Tuning an antibody against molybdopterin synthase

The target is the catalytic subunit of molybdopterin synthase from Campylobacterales, an enzyme of molybdenum cofactor biosynthesis. The site spans two helical stretches and the strands and loops beside them.

Target sequence: MLKIIQGALDTRELLKAYQEEACAKNFGAFCVFVGIVRKEDNIQGLSFDIYEALLKTWFEKWHHKAKDLGVVLKMAHSLGDVLIGQSSFLCVSMGKNRKNALELYENFIEDFKHNAPIWKYDLIHNKRIYAKERSHPLKGSGLLA

Starting antibody Fv: VH: QVQLQESGPGLVKPSETLSLTCTVSGFILSEFFVHWVRQAPGKGLEWLGVINTGGFTAYNTPFTSRLTISVDTSKNQFSLKLSSVTAADTAVYYCARDDVFALRHWGQGTLVTVSS VL: EIVLTQSPDFQSVTPKEKVTITCRASQSVSNSLHWYQQKPDQSPKLLIKHASILVSGIPSRFSGSGSGTDFTLTINSLEAEDAATYYCQQTEELPTTFGQGTKLEIK

Backbone model:
Amino acid sequence: MLKIIQGALDTRELLKAYQEEACAKNFGAFCVFVGIVRKEDNIQGLSFDIYEALLKTWFEKWHHKAKDLGVVLKMAHSLGDVLIGQSSFLCVSMGKNRKNALELYENFIEDFKHNAPIWKYDLIHNKRIYAKERSHPLKGSGLLA
Amino acid sequence: QVQLQESGPGLVKPSETLSLTCTVSGFILSEFFVHWVRQAPGKGLEWLGVINTGGFTAYNTPFTSRLTISVDTSKNQFSLKLSSVTAADTAVYYCARDDVFALRHWGQGTLVTVSS
Amino acid sequence: EIVLTQSPDFQSVTPKEKVTITCRASQSVSNSLHWYQQKPDQSPKLLIKHASILVSGIPSRFSGSGSGTDFTLTINSLEAEDAATYYCQQTEELPTTFGQGTKLEIK
Repeated sequence: MLKIIQGALDTRELLKAYQEEACAKNFGAFCVFVGIVRKEDNIQGLSFDIYEALLKTWFEKWHHKAKDLGVVLKMAHSLGDVLIGQSSFLCVSMGKNRKNALELYENFIEDFKHNAPIWKYDLIHNKRIYAKERSHPLKGSGLLA
Repeated sequence: QVQLQESGPGLVKPSETLSLTCTVSGFILSEFFVHWVRQAPGKGLEWLGVINTGGFTAYNTPFTSRLTISVDTSKNQFSLKLSSVTAADTAVYYCARDDVFALRHWGQGTLVTVSS
Repeated sequence: EIVLTQSPDFQSVTPKEKVTITCRASQSVSNSLHWYQQKPDQSPKLLIKHASILVSGIPSRFSGSGSGTDFTLTINSLEAEDAATYYCQQTEELPTTFGQGTKLEIK
């Protein structure tokens, strides 16, 4: 399941819900990755635009691949403003055991970083600033992620 | 400056495979998505699909069985192959790079005619 | 898939007058609606993104408005060079789709 959430993620509530699902499915393993907005230069935070149709399609391909292996993937990403110290990205890989949950985990996160259709802006003086050097995607990202 | 240019044969026989390339410059390929759009003569625009260099593709539903979009990063080229073509596939074919969901940069287009 | 219906299909227009073109979506597309201009034998040109944001380099006589299902492109003082076909596009869901087009001609 993919969630697109306006503003910063409430990672504690998300993780609680995902762990409850894992317990209900009798899964024995639960892997988590949390993206945190770091302090850099003079920014107050980051702001995100998402091509939701492409992101949903991208995630559904991963979700289907995971299901074939008995793995459940969950993902949440922020839309709009996220301040320094807040979280903009959360994913979970859950499965029957450690090997199962880890099987796709690293590849999924790397693919997210390279291919997710997400634009990133600096938040400076409460304005979204698209700066070429900072708003270009990370190397290997699909868009401005 | 951002440039995209389509190239390929202007004439393709029915039942054969239409093959096009889009040569690009002025941007870092891994940072953007490239789309293919076509326009039959006198008709509107039809989105075919999208690709990036990381292996993500998405295709319009009627084309999922016939369409392959690929990339060769060493040549700065995106490719389109459409198999089993008919006269209905006669169109101007465009490649385009998006800019935050909208298609900001377009190639000039190349006409492909499907005829015996 | 989301169908976009433009109105009118065709309009003959007089220079310096205000022109409006509408685009109606079969379901909500929020603000994920973009406008393009296409002149004969040319590639489409992006005018407006996200319903109302004017693209850099586009004349200020062009504007866009609307959200949800009903959108409008406005040309406040038509110039002869604005004779073209105009398309709306939604990017709320895949497949992304275009309206059927609105052709403007100079009277």

All structures and binding effects here are computed rather than measured, with a model scoring each interface. Binder residues carry HC (heavy chain) or LC (light chain), and all others belong to the target. Numbering is sequential along each chain, not by an antibody scheme.

Problem: The starting design is the current lead. What does HC F32A/LC L94R do to it?

Solution: The pair is predicted to be damaging. LC L94 rests against target A53, L54 and T57, while HC F32 has no lasting contact. The variant cannot be placed reliably. A charge may suit that largely nonpolar patch poorly, but either swap could be responsible.

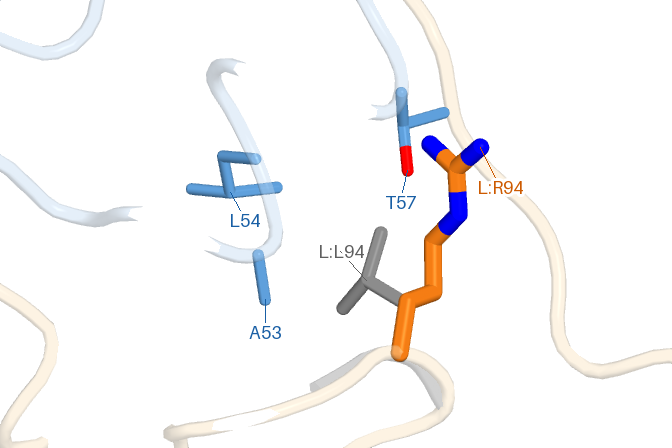
LC L94R overlaid on the earlier pose near target A53, L54 and T57, with the old side chain gray, the new orange and the target blue. The close-ups each come from a single predicted structure, whose polar contacts are dashed; only those that persist from model to model count as bonds in the text.

Problem: How does HC F56L fare in CDR-H2?

Solution: It is inferior by the score. The phenylalanine lies against target L54, T57 and W58, and with leucine the pose becomes uncertain. Hydrophobicity alone seems insufficient without the broad ring.

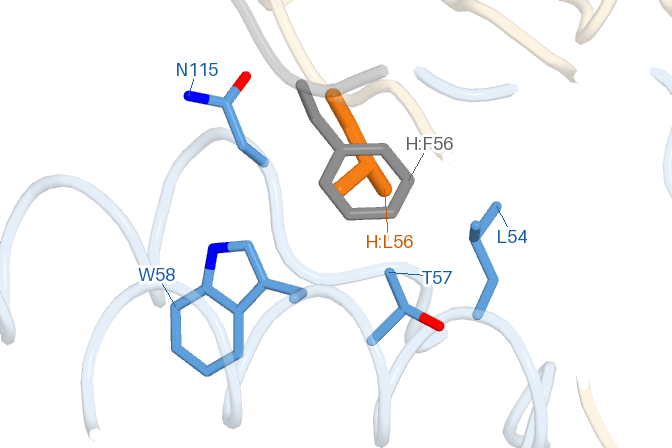
HC F56L beside target L54, T57, W58 and N115.

Problem: What follows from HC G55T/F101W?

Solution: The model predicts damage. HC G55 grazes target N115 and HC F101 meets I50 and Y51, but the variant has no dependable pose. Both swaps add bulk, so crowding at either is plausible.

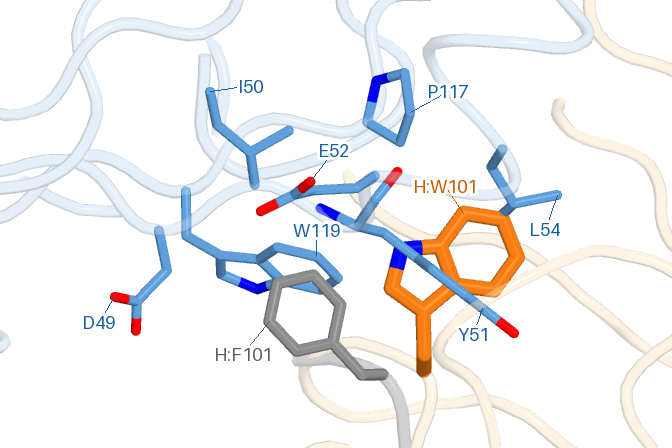
HC F101W overlaid on the earlier pose near target I50, Y51 and W119.

Problem: How does HC N52V/F56Y compare?

Solution: By the score it is inferior, and its placement is uncertain. Valine cannot reproduce the hydrogen bond from HC N52 to target N115, and tyrosine adds a hydroxyl to the ring facing L54 and W58. Either could be costly.

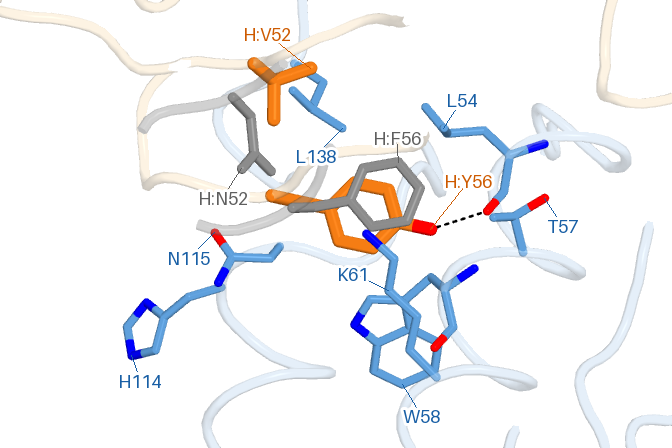
HC N52V/F56Y near target L54, W58 and N115.

Problem: What does HC F32L do in CDR-H1?

Solution: The swap is predicted to be advantageous, and this design becomes the current lead. Neither side chain contacts the target steadily, so the effect is probably indirect, perhaps through loop shape. As the pose shifts, HC V24 and HC I28 reach target L138 and HC L29 meets Y130, while HC G54 loses its backbone hydrogen bond to N115.

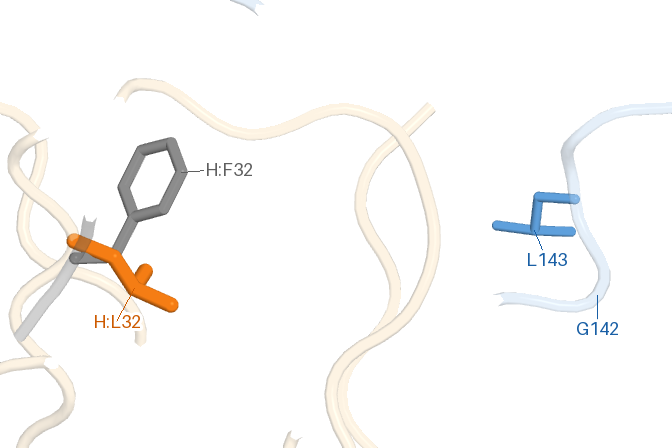
HC F32L with target G142 and L143.

Problem: Where does HC E31R/F101P rank?

Solution: It is far superior by the score, and both swaps carry forward. HC E31 only skims the target, whereas arginine hydrogen-bonds to the backbone of K113, H114 and I118, lies against W119 and bonds to it through its own backbone. Arginine can donate to backbone carbonyls, which glutamate's side chain cannot. In CDR-H3, proline trades the phenylalanine's contacts with target D49 and I50 for Y51, and HC V100 picks up I50. The arginine looks important, though its share is not isolated.

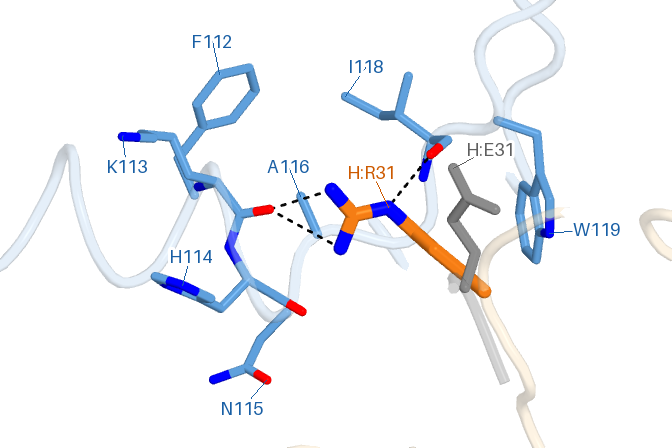
HC E31R with target K113, H114, I118 and W119.

Problem: What is the effect of HC F33M/LC E92L?

Solution: It is predicted to be severely damaging. Methionine keeps the ring's contacts with target L54 and W119 but loses P117, and the binder's packing against L138 goes too. LC position 92 only brushes A53 either way, making the missing ring the likelier cause.

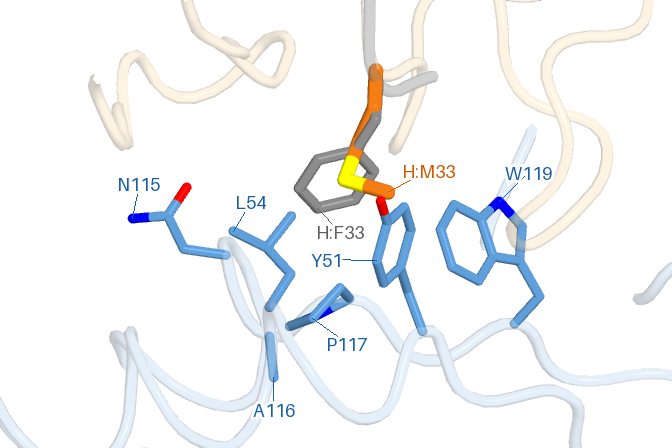
HC F33M near target L54, P117 and W119.

Problem: What happens with HC F56D/LC T91V?

Solution: This design is far inferior by the score and has no reliable pose. Aspartate puts a short, charged group where a ring covers target L54, W58 and N115, probably a poor exchange. Changing LC T91, which touches Y51, may also contribute.

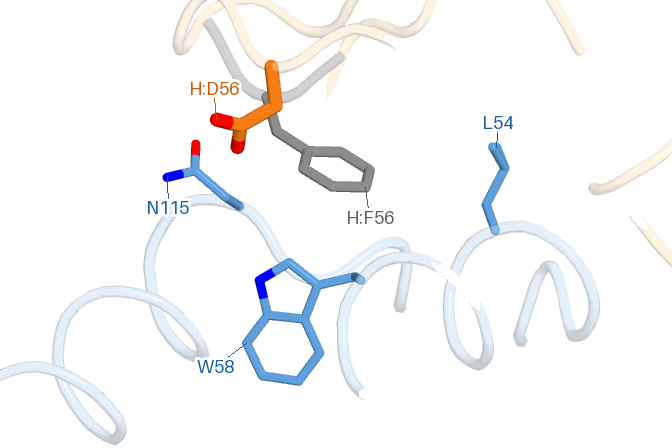
HC F56D beside target L54, W58 and N115.

Problem: How does HC I28S/P101S perform?

Solution: The pair is predicted to be tolerated, with no clear gain, so the current lead stays. HC S28 gives up the isoleucine's packing on target L138, and the shifted pose sheds other contacts nearby, suggesting that this edge matters little. HC S101 still meets Y51.

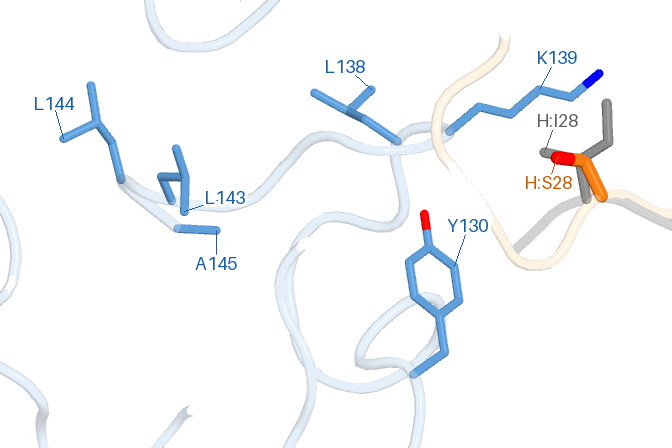
HC I28S near target Y130 and L138.

Problem: What comes of HC S30R/D98Q?

Solution: It is about level by the score and is not kept. HC R30 replaces a backbone hydrogen bond to target Y130 with bonds to the backbone of E133 and R134. HC Q98 keeps Y51 and adds W119. Packing lost elsewhere may offset these additions.

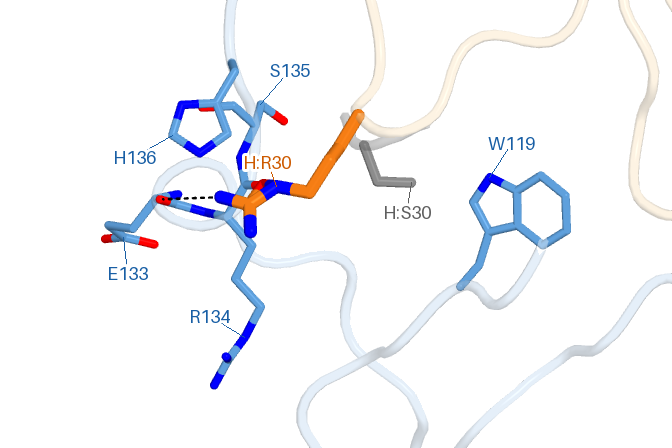
HC S30R near target E133 and R134.

Problem: How does the model judge HC F27M/P101A?

Solution: Superior by the score, it becomes the current lead. Methionine drops the phenylalanine's contact with target L144, while alanine sits on Y51 as proline does. HC N52 gains packing on N115, but other contacts with Y51 and Y130 fade. The contacts do not clearly explain the gain.

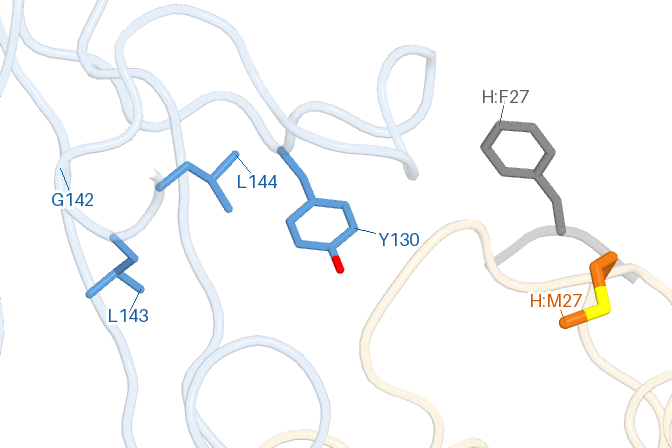
HC F27M with target Y130, L143 and L144.

Problem: What does HC F33Y/D98L bring?

Solution: Severe damage is predicted. Tyrosine gains a hydrogen bond to the backbone of target N115 but leaves W119, while leucine presses on Y51 and W119, which aspartate only grazes. The pose moves, breaking hydrogen bonds from the HC R31 backbone to W119 and from HC N52 to the N115 backbone. The new contacts apparently displace more valuable ones.

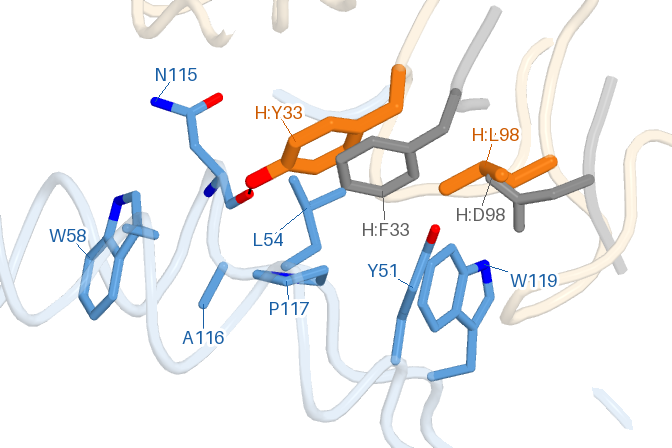
HC F33Y/D98L near target Y51, N115, P117 and W119.

Problem: Where does HC A58V/LC E92R land?

Solution: The swaps are predicted to be tolerated, and the current lead stands. Valine gains packing on target T57, while arginine merely skims E52 and A53. Losses elsewhere at L54, N115 and W119 may cancel any benefit.

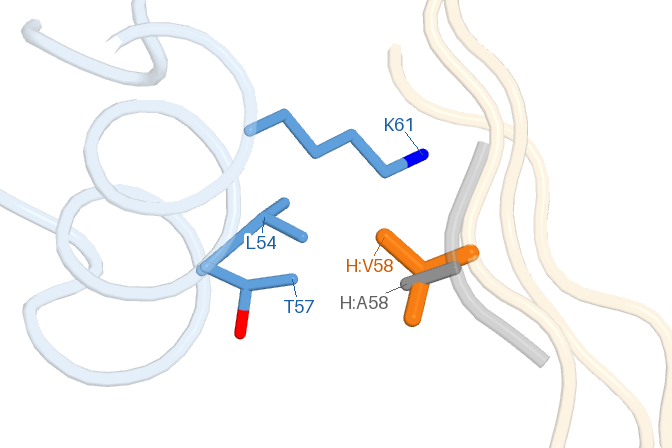
HC A58V beside target L54, T57 and K61.

Problem: What about HC T57A/A58G?

Solution: This design is inferior by the score, despite new contacts with target L143 in a shifted pose. HC A57 keeps the backbone hydrogen bond to K61, but HC G58 loses the alanine's light touch on that helix. Glycine's flexibility might loosen the region.

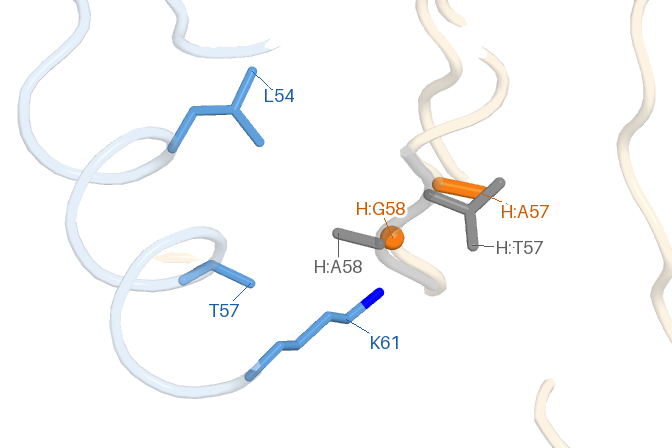
HC T57A/A58G beside target L54, T57 and K61.

Problem: How does HC S30I/T57H turn out?

Solution: The score is essentially unchanged, and neither swap is kept. In a shifted pose, isoleucine reaches target W119 and Y130, where serine has no steady contact. Histidine preserves the bond to K61, as expected of a backbone interaction.

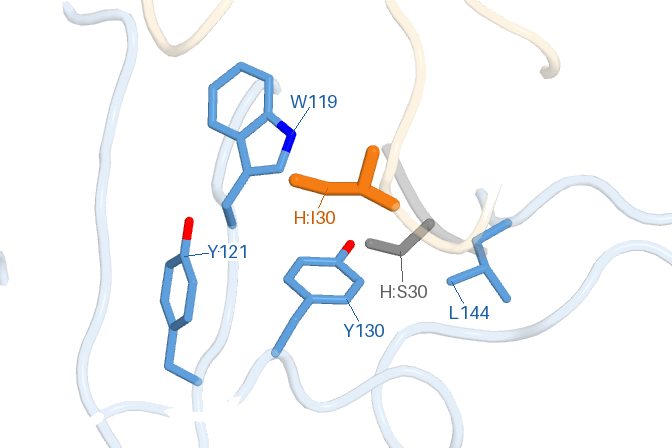
HC S30I near target W119 and Y130, with the old binder overlaid on the new pose.

Problem: What results from HC D98S/A101P?

Solution: The pair is predicted to be damaging. Both positions keep their contacts around target Y51, but the pose shifts and HC R31 loses its hydrogen bond to the H114 backbone. An altered CDR-H3 shape may be responsible.

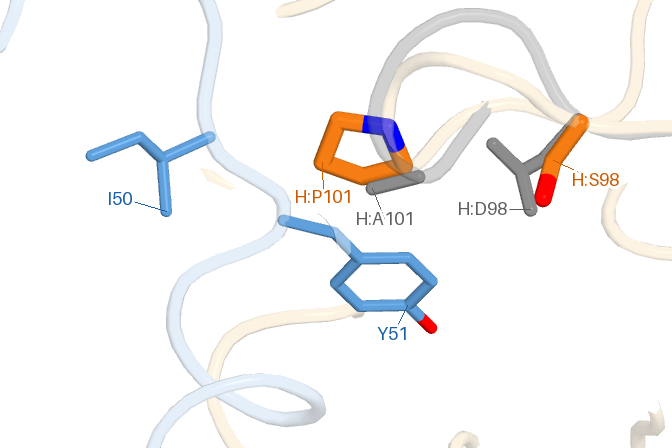
HC D98S/A101P near target I50 and Y51, with the old binder overlaid on the new pose.

The best design overall carries HC F27M/E31R/F32L/F101A with an unchanged LC. It is far superior to the start by the score, and its interface is predicted with confidence.

Final sequence: VH: QVQLQESGPGLVKPSETLSLTCTVSGMILSRLFVHWVRQAPGKGLEWLGVINTGGFTAYNTPFTSRLTISVDTSKNQFSLKLSSVTAADTAVYYCARDDVAALRHWGQGTLVTVSS VL: EIVLTQSPDFQSVTPKEKVTITCRASQSVSNSLHWYQQKPDQSPKLLIKHASILVSGIPSRFSGSGSGTDFTLTINSLEAEDAATYYCQQTEELPTTFGQGTKLEIK

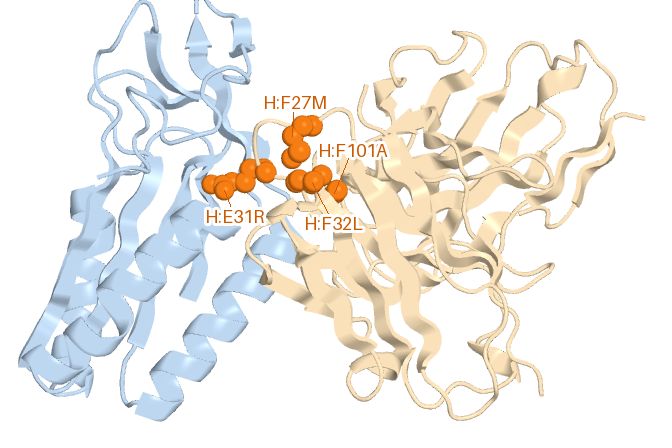
The final complex, with the target pale blue, the binder pale orange and side chains that differ from the start as orange spheres.

The predictions favor a binder that pairs hydrogen bonds to the target's backbone with nonpolar packing. Arginine at HC 31 bonds to K113, H114, A116 and I118, and asparagine at HC 52 holds N115. Phenylalanines at HC 33 and HC 56 cover the surface around L54, W58, P117 and W119, with LC L94 alongside. A compact residue at HC 101, alanine in the best design, joins LC T91 on Y51, and the backbone of HC 57 engages K61. Leucine is preferred at HC 32 even without direct contact.

They disfavor replacing either phenylalanine and, on the weaker evidence of paired swaps, arginine at LC 94, valine at HC 52, glycine at HC 58 and tryptophan at HC 101. Extra contacts alone promise little predicted benefit, especially when they disturb the hydrogen bonds of HC R31 and HC N52.